# A nanobody against SdpR

The target is the transcriptional repressor SdpR: MRELANVFKALSDETRLRILKLLERGELCVCDIVAAFNIVQPKVSFHLRVLKTAGLLKDRKEGKWMHYRIDDSDLFKRLLVLSVIEKIPENNVQEDRKRLEEFMRNKAQGQAASTCKEKTR

The starting nanobody, numbered sequentially rather than by an antibody scheme, is: QVQLAESGGGLVQAGGSLRLSCAASGRTSSIYRMGWFRQAPGKERDFVAGIIGRGGYTYYADSVKGRFTITRDNYKNTLYLQMDSLKPEDTAVYYCKGRVSDEDDDDDEQVWGQGTLVTVSS

Co-folded model of the target and the binder:
Amino acid sequence: MRELANVFKALSDETRLRILKLLERGELCVCDIVAAFNIVQPKVSFHLRVLKTAGLLKDRKEGKWMHYRIDDSDLFKRLLVLSVIEKIPENNVQEDRKRLEEFMRNKAQGQAASTCKEKTR
Amino acid sequence: QVQLAESGGGLVQAGGSLRLSCAASGRTSSIYRMGWFRQAPGKERDFVAGIIGRGGYTYYADSVKGRFTITRDNYKNTLYLQMDSLKPEDTAVYYCKGRVSDEDDDDDEQVWGQGTLVTVSS
């Protein structure tokens, strides 16, 4: 009962819903996720930890950097997350995706400094 | 430990199409970011298109947006660049690039292919 309640508590936050929607298209590095939001990196990292602890995200350390993806290992949680994501209108995350796209394009064109330095702790 | 090999370059008339391929081998599961760059004679190597993760997010240089499409076949570990409505200014050597991490300041984490020549005749 407590574990199930924690899953719904983790989903009961606008920022965490936006993170899930952003990740529906696949794994992202933590700095790419941070770039999508106009909030400070420690707050984004807090939200990622809440989602991971609830079993909704997996992390993966590759080299120095954390990557996050939707955890699809548990059938119930996978179906729940997909159902929730389907209910999030694209226009609710349109600006998040735009910021991410612009960040990646600018970095590739040499117009932005590299900024991702978050390490696992 | 990752190698990239481009193919599909050639000569094409303006308005035509070409599809470039970049086959990845080795520790391909560690590649987070891939992209295409091009270098015309006497010019710097310019960004063309990029893709991150396993293909969910793509981004393009303004000069090719709407004409070029980057895709990734994760099953074949192959990156593609579909080039439509080609113009003479698209003439360049096209390079495939891969990165294991998402930071540009880690040079040991990036890999380049050998390049494939695309010539667009007017």
């Amino acid at each position: 009962m407590r574990e199930l309640a924690n899953v719904f508590k983790a989903l009961s936050d606008e920022t965490r819903l936006r993170i899930l929607k952003l990740l529906e298209r696949g794994e992202l590095c933590v700095c790419d996720i941070v770039a999508a939001f106009n909030i400070v990196q420690p707050k984004v990292s807090f939200h990622l930890r809440v989602l991971k602890t609830a079993g909704l995200l997996k992390d993966r350390k590759e080299g120095k950097w954390m990557h996050y993806r939707i955890d699809d290992s548990d059938l119930f949680k996978r179906l729940l997350v997909l159902s929730v994501i389907e209910k999030i209108p694209e226009n609710n995350v349109q600006e998040d995706r735009k910021r991410l796209e612009e960040f990646m394009r600018n970095k590739a064109q040499g117009q932005a400094a590299s900024t991702c330095k978050e390490k696992t702790r | 430990q990752v190698q990239l090999a481009e193919s599909g370059g050639g000569l094409v008339q303006a308005g035509g199409s070409l599809r470039l391929s970049c086959a990845a081998s080795g520790r391909t599961s560690s590649i987070y970011r891939m992209g295409w760059f091009r270098q015309a004679p006497g010019k710097e190597r310019d960004f063309v298109a990029g893709i991150i993760g396993r293909g969910g997010y793509t981004y393009y240089a303004d000069s090719v947006k709407g004409r070029f499409t980057i895709t990734r076949d994760n099953y074949k570990n192959t990156l593609y660049l579909q080039m439509d409505s080609l113009k003479p200014e698209d003439t360049a050597v096209y390079y495939c690039k891969g990165r294991v991490s998402d930071e540009d300041d880690d040079d040991d984490e990036q890999v380049w292919g050998q390049g494939t020549l695309v010539t667009v005749s007017s």

All structures here are computer models, and every effect on binding is predicted from them rather than measured.

## The CDR3 loop

Round 1 tests D102Y, and the variant is predicted to bind much less strongly. In the starting design, Asp102 of the binder's CDR3 only grazes target Cys31, Trp65 and Lys107. Tyrosine replaces a small, charged side chain with a large aromatic one, and the complex no longer takes up a reliable arrangement. The slight original contacts do not explain so large a loss.

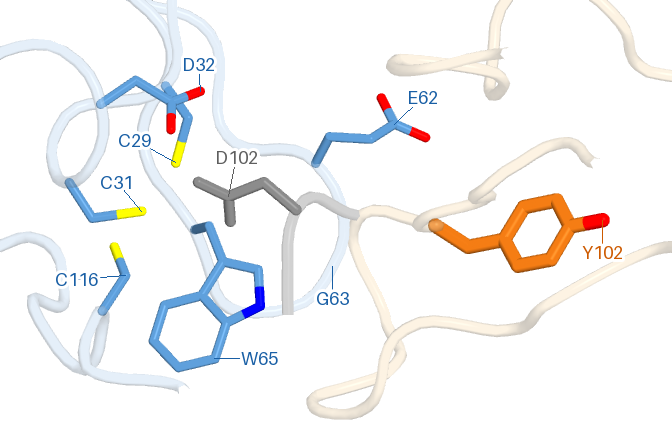
D102Y is overlaid on the earlier pose near target Cys31, Asp32 and Trp65, with the old side chain gray, the new one orange and target residues blue. Only one of the repeated predictions is pictured each time, with dashes for its possible hydrogen bonds; the text follows the consensus of the predictions, so the two can differ.

Round 2, R54Y with D102Y: a far worse binder, by prediction. Arg54, in the binder's CDR2, has no lasting contact to lose, and the variant again lacks a dependable placement. Adding a tyrosine in CDR2 does not rescue D102Y.

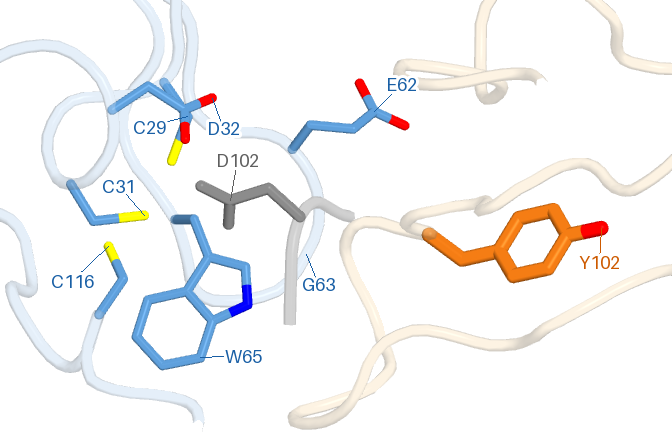
D102Y is laid onto the earlier pose beside target Cys29, Cys31 and Trp65.

In round 3, the E109Y substitution is predicted to reduce affinity sharply. The binder's Glu109, late in CDR3, does not steadily touch the target, yet tyrosine here leaves the docking uncertain. Since no contact accounts for this, an effect on the loop's own shape is possible.

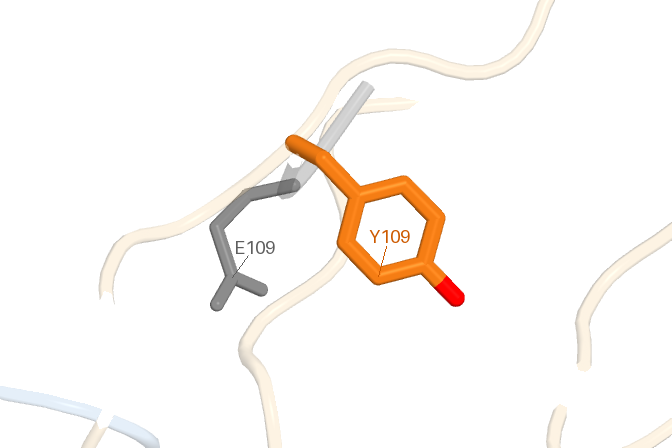
E109Y is laid onto the earlier pose, with no target residue near enough to draw.

## CDR2 and CDR1

Round 4 pairs I52W with G56Y, and this variant is expected to bind far less strongly. In CDR2, Ile52 rests against target Leu28 and Met104, while Gly56 forms a main-chain hydrogen bond with target Arg25. Two bulky rings may overcrowd this close approach, but the variant has no trustworthy pose, and neither substitution can be singled out.

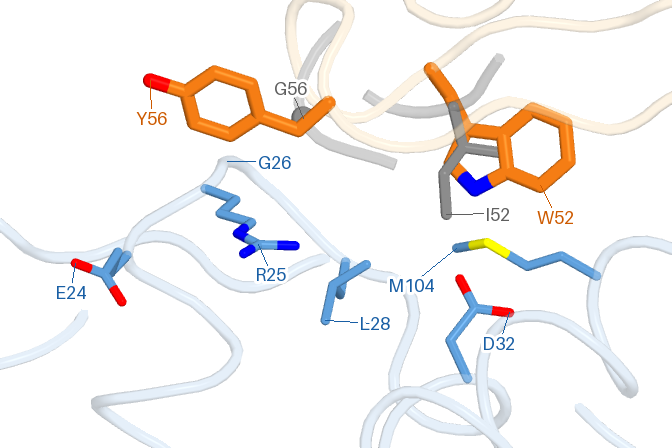
I52W and G56Y are shown with target Arg25, Leu28 and Met104.

Round 5, S30Y: a worse binder in the models. Ser30 of CDR1 brushes target Glu62, whereas the tyrosine finds no steady partner. The binder shifts, and its Tyr32 loses both its packing against target Leu28 and Cys29 and its hydrogen bond to the Cys29 backbone. A peripheral change thus appears to weaken a more central contact.

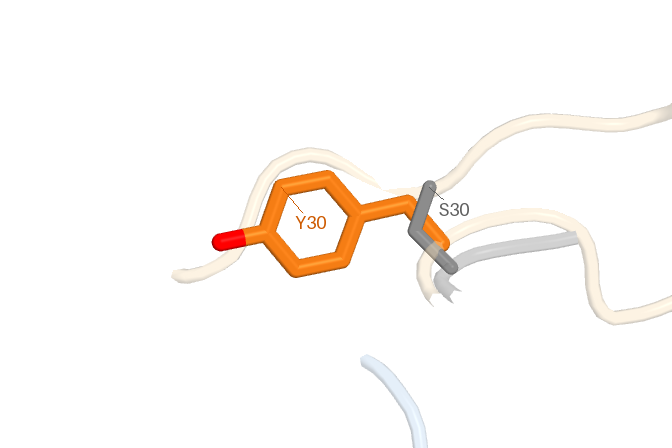
S30Y is shown with the old binder laid onto the new pose and no target residue within drawing range.

## CDR3 and the target's Trp65

In round 6, combining D102Y and E109Y is expected to reduce affinity greatly. The binder trades two acidic side chains, which make little or no contact, for two rings, and no credible complex emerges. Neither substitution compensates for the other, so the starting design remains the parent sequence.

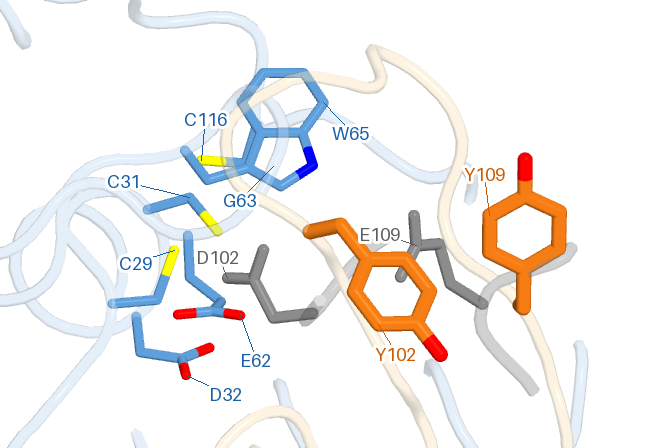
D102Y is superimposed on the earlier pose near target Asp32, Glu62 and Trp65.

Round 7 joins D102Y to E103D, and the variant is predicted to bind much more weakly. The binder's Glu103 has no regular partner on the target, and aspartate keeps its charge on a shorter side chain. As with D102Y alone, the binder's position cannot be established.

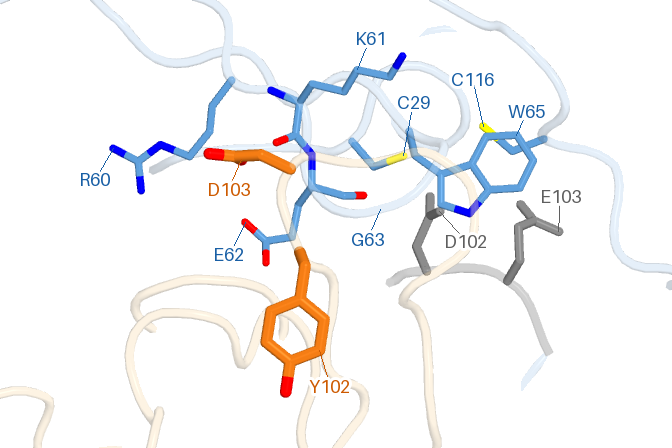
D102Y and E103D are laid onto the earlier pose beside target Arg60, Glu62 and Trp65.

Round 8, R99S with E109Y: a better binder, as modelled. Neither arginine nor serine at binder position 99 holds a contact with the target, while Tyr109 now lightly meets target Gly63, Lys64 and Trp65, which Glu109 did not.

This variant differs from that of round 3 only by R99S, so that substitution is decisive when Tyr109 is present. Removing a long, positive side chain plausibly lets CDR3 lie differently, although the contacts do not show how. Both substitutions enter the parent sequence.

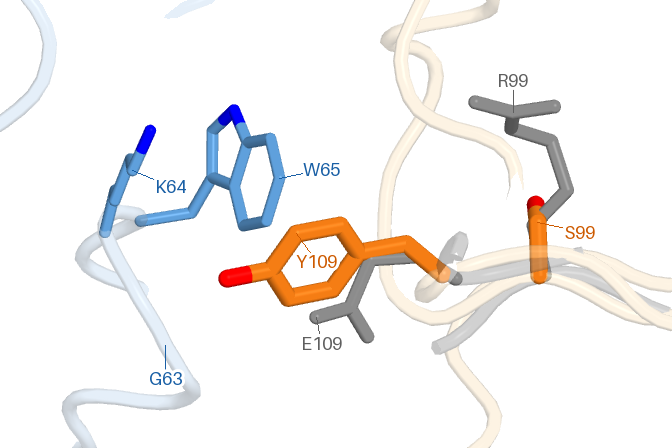
R99S and E109Y are shown with target Gly63, Lys64 and Trp65.

## Binder positions 57, 59 and 102

In round 9, the Y57I substitution is predicted to reduce affinity. Tyr57 of CDR2 lies against target Leu22, Arg25, Leu28, Leu100, Glu101 and Met104, and hydrogen-bonds to Arg97 and the Leu22 backbone. Isoleucine retains only Leu28 and Leu100, and a new contact between binder Arg33 and target Met104 does not make up the difference. The site seems to need both a broad ring for its nonpolar surface and a hydroxyl for its polar groups.

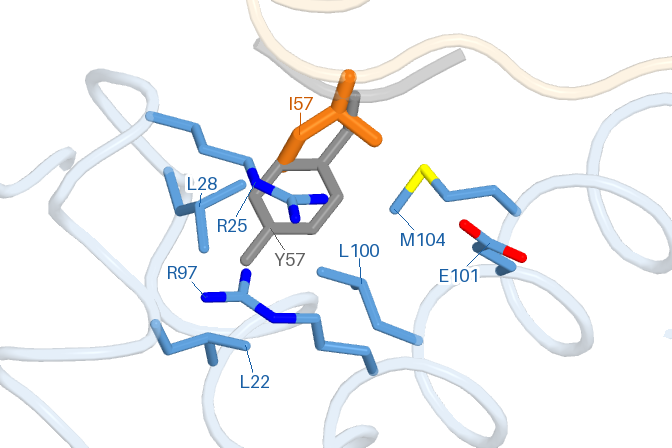
Y57I is shown among target Leu22, Arg25, Leu28, Arg97, Leu100 and Met104.

Round 10 returns to D102Y, and the variant is predicted to bind more strongly. In the current parent sequence, Asp102 forms a salt bridge with target Lys107 but also sits near the like charge of target Asp32. Tyrosine gives up the bridge, removes the repulsion and spreads across target Cys29, Cys31, Asp32, Trp65, Phe103, Lys107 and Ser114, hydrogen-bonding to the last. Elsewhere, binder Lys65 is no longer close to the similarly charged target Arg105.

An aromatic ring suits this patch of sulfur-containing and aromatic side chains. Only R99S separates this variant from that of round 6, suggesting that Ser99 allows the loop to present the ring. D102Y is carried forward.

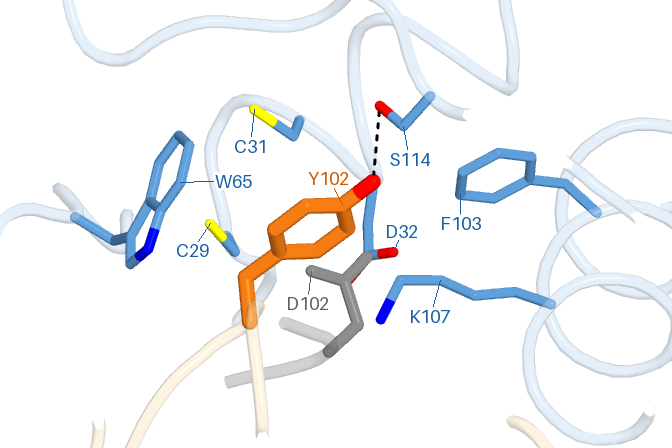
D102Y is shown with target Cys29, Cys31, Asp32, Trp65, Phe103, Lys107 and Ser114.

Round 11, Y102L: a worse binder, according to the prediction. Leucine forfeits the tyrosine's extensive contacts and merely skims target Gly63. The pose moves, and binder Tyr57 parts from target Glu101 and Met104. Hydrophobicity alone is apparently insufficient at position 102, where the ring may also steady the rest of the interface.

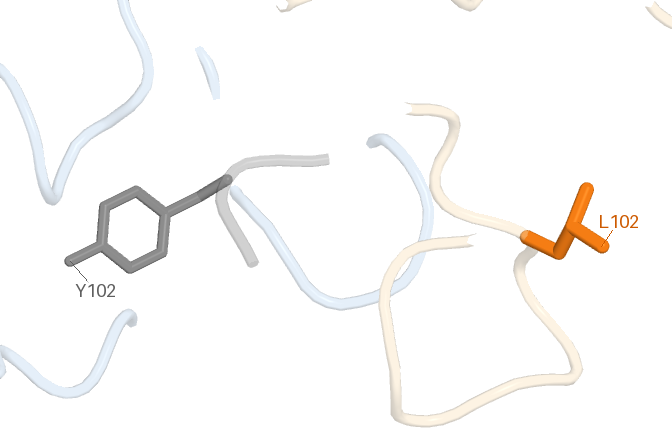
Y102L is shown with the old binder laid onto the new pose, and no target residue lies close enough to appear.

In round 12, Y59K together with Y102I is expected to reduce affinity severely. The binder loses the ring at 102 and also Tyr59, which covers target Met104 and Arg105, and no reliable pose remains. Lysine would bring a positive charge toward Arg105, but its share of the loss is unknown.

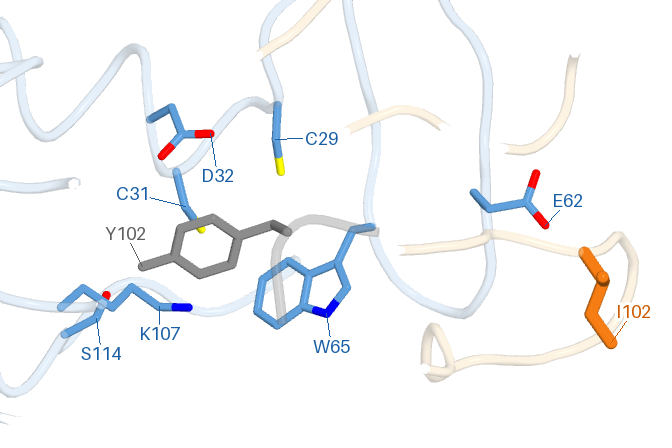
Y102I is overlaid on the earlier pose near target Cys31, Trp65 and Lys107.

## The surface around target Arg25, Cys29 and Met104

Round 13 combines Y32W and T58I, and the variant is expected to bind far less strongly. Tyr32 of CDR1 nestles against target Leu28, Cys29, Asp32 and His67, with hydrogen bonds to Asp32 and the Cys29 backbone. Binder Thr58 only grazes target Glu101. The variant cannot be placed with confidence. Tryptophan's greater bulk and lack of a hydroxyl are a plausible cause, though T58I may contribute.

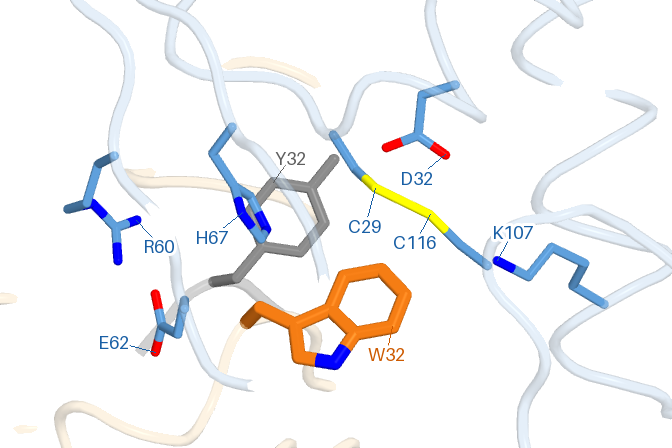
Y32W is shown beside target Cys29, Asp32 and His67.

Round 14, G56L with Y59R: a much worse predicted binder. Leucine adds bulk where Gly56 just reaches target Arg25, and arginine replaces the ring lying on target Met104 and Arg105. Crowding or charge repulsion could each explain why the model finds no dependable docking.

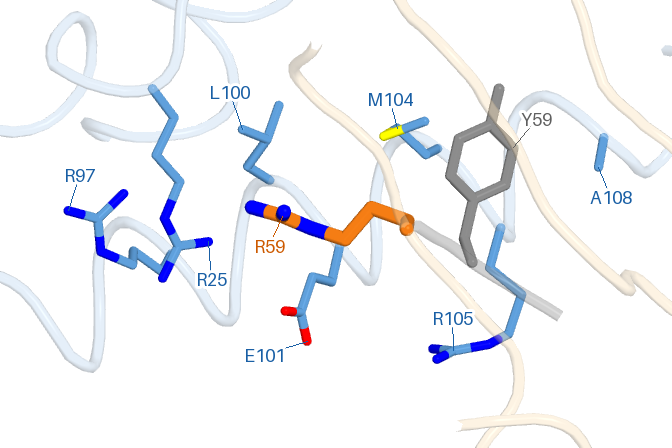
Y59R is shown with target Glu101, Met104 and Arg105.

In round 15, the pairing of I52A and R54Y is predicted to enhance affinity. Binder Ala52 keeps the isoleucine's contact with target Met104. Where Arg54 scarcely reached target Arg25, Tyr54 lies against Arg25 and Gly26 and makes a main-chain hydrogen bond with Arg25. A neutral ring should suit an arginine neighbor better than another positive charge, and the smaller alanine may let CDR2 settle, but the two effects are not separated.

Binder Tyr32 gains contact with target Glu27, Arg33 with Met104, and Thr58 forms a backbone hydrogen bond to Glu101. In exchange, binder Tyr57 leaves target Leu28, and Tyr102 loses its hydrogen bond to Ser114. Both substitutions join the parent sequence.

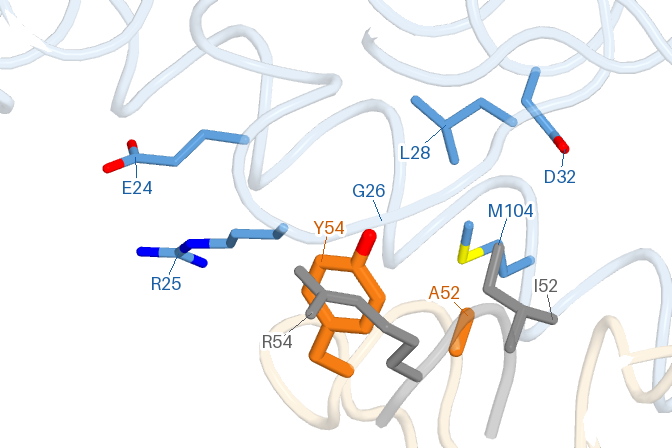
I52A and R54Y are shown with target Arg25, Gly26 and Met104.

Round 16 tests G56S with Y109W, and the variant is predicted to bind much less strongly. Binder Gly56 hydrogen-bonds through its backbone to target Arg25, and Tyr109 now rests on target Glu62 and Gly63. Both positions grow, and the pose becomes uncertain. Glycine permits backbone angles that other residues adopt poorly, which would fit all three replacements at 56, although none is tested alone.

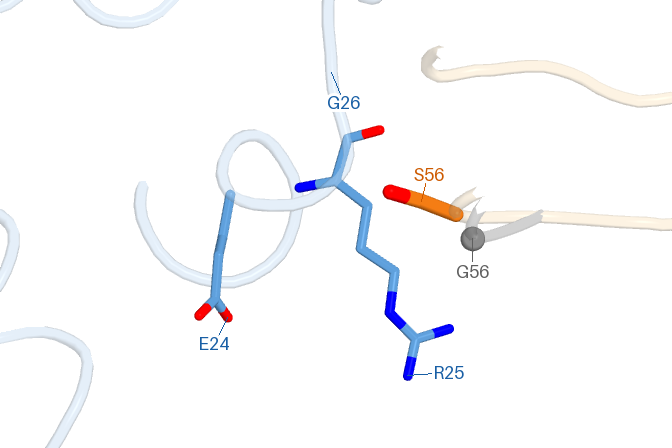
G56S is laid onto the earlier pose beside target Glu24, Arg25 and Gly26.

## The target strands and loop around Glu62

Round 17, Y32D with Y102I: a far worse binder in the models. Both binder tyrosines contact target Cys29 and His67, and Tyr102 now also makes backbone hydrogen bonds to His67 and Lys107. Without these rings, no convincing complex forms. The new aspartate would also face target Asp32, likely turning a hydrogen bond into a repulsion.

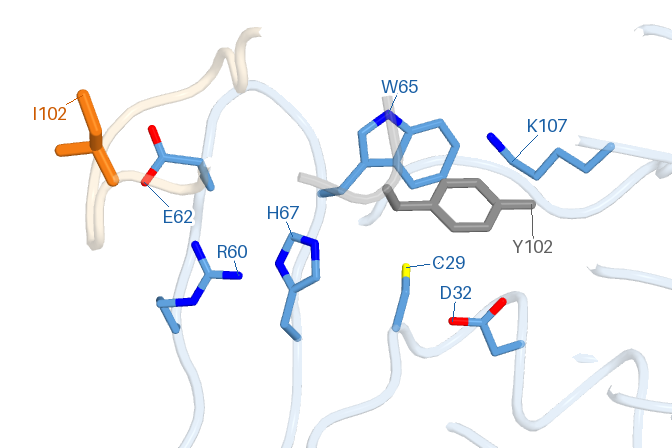
Y102I is overlaid on the earlier pose near target Cys29, Trp65, His67 and Lys107.

In round 18, S101N with Y109Q is predicted to reduce affinity greatly. Binder Ser101 touches target Glu62 and hydrogen-bonds to its backbone, while Tyr109 covers Glu62 and Gly63. The variant has no well-defined pose. Asparagine may be too large for the serine's place, and glutamine lacks the ring's flat surface, so either could be responsible.

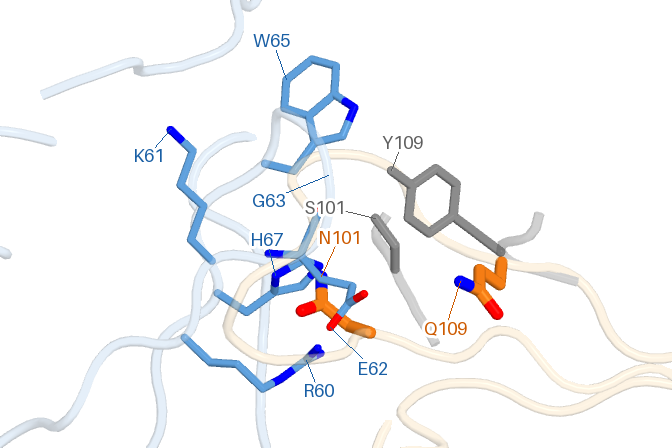
S101N and Y109Q are laid onto the earlier pose near target Arg60, Glu62 and Gly63.

## What SdpR wants from a binder

The best design is the round 15 variant, carrying I52A, R54Y, R99S, D102Y and E109Y. Its interface is modelled with confidence, and it is predicted to bind far better than the starting nanobody.

Its sequence is: QVQLAESGGGLVQAGGSLRLSCAASGRTSSIYRMGWFRQAPGKERDFVAGIAGYGGYTYYADSVKGRFTITRDNYKNTLYLQMDSLKPEDTAVYYCKGSVSYEDDDDDYQVWGQGTLVTVSS

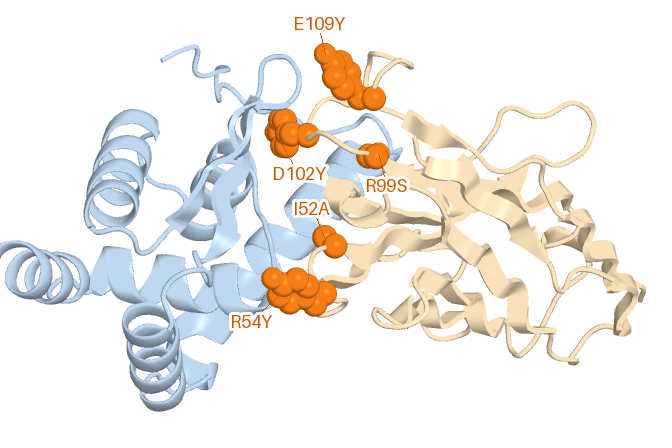
The final complex shows the target in pale blue, the binder in pale orange and the side chains that differ from the start as orange spheres.

The predictions favor an interface built on tyrosines. Binder Tyr102 covers the target patch around Cys31, Trp65 and Phe103, Tyr57 reaches between Arg25 and the helix bearing Leu100, and Tyr32 hydrogen-bonds to Cys29 and Asp32. The evidence is most direct at 57 and 102, where single aliphatic replacements weaken predicted binding. Binder Tyr54, Tyr59 and Tyr109 extend the coverage to target Gly26, Arg105 and Gly63, respectively.

Around these rings, the models favor small residues: alanine at 52, glycine at 56, and serine at 30, 99 and 101, though several are tested only in pairs. Serine in place of Arg99 appears to be what makes the CDR3 tyrosines useful. Complementary charges complete the modelled interface, with binder Arg33, Asp62 and Asp104 bridging to target Asp32, Arg105 and Lys107, respectively.

The predictions argue against adding CDR3 tyrosines while Arg99 remains, and against trading the central rings for aliphatic side chains. On the weaker evidence of paired substitutions, they also disfavor bulk at binder positions 52 and 56, tryptophan at 32 or 109, a positive charge at 59 and a negative charge at 32.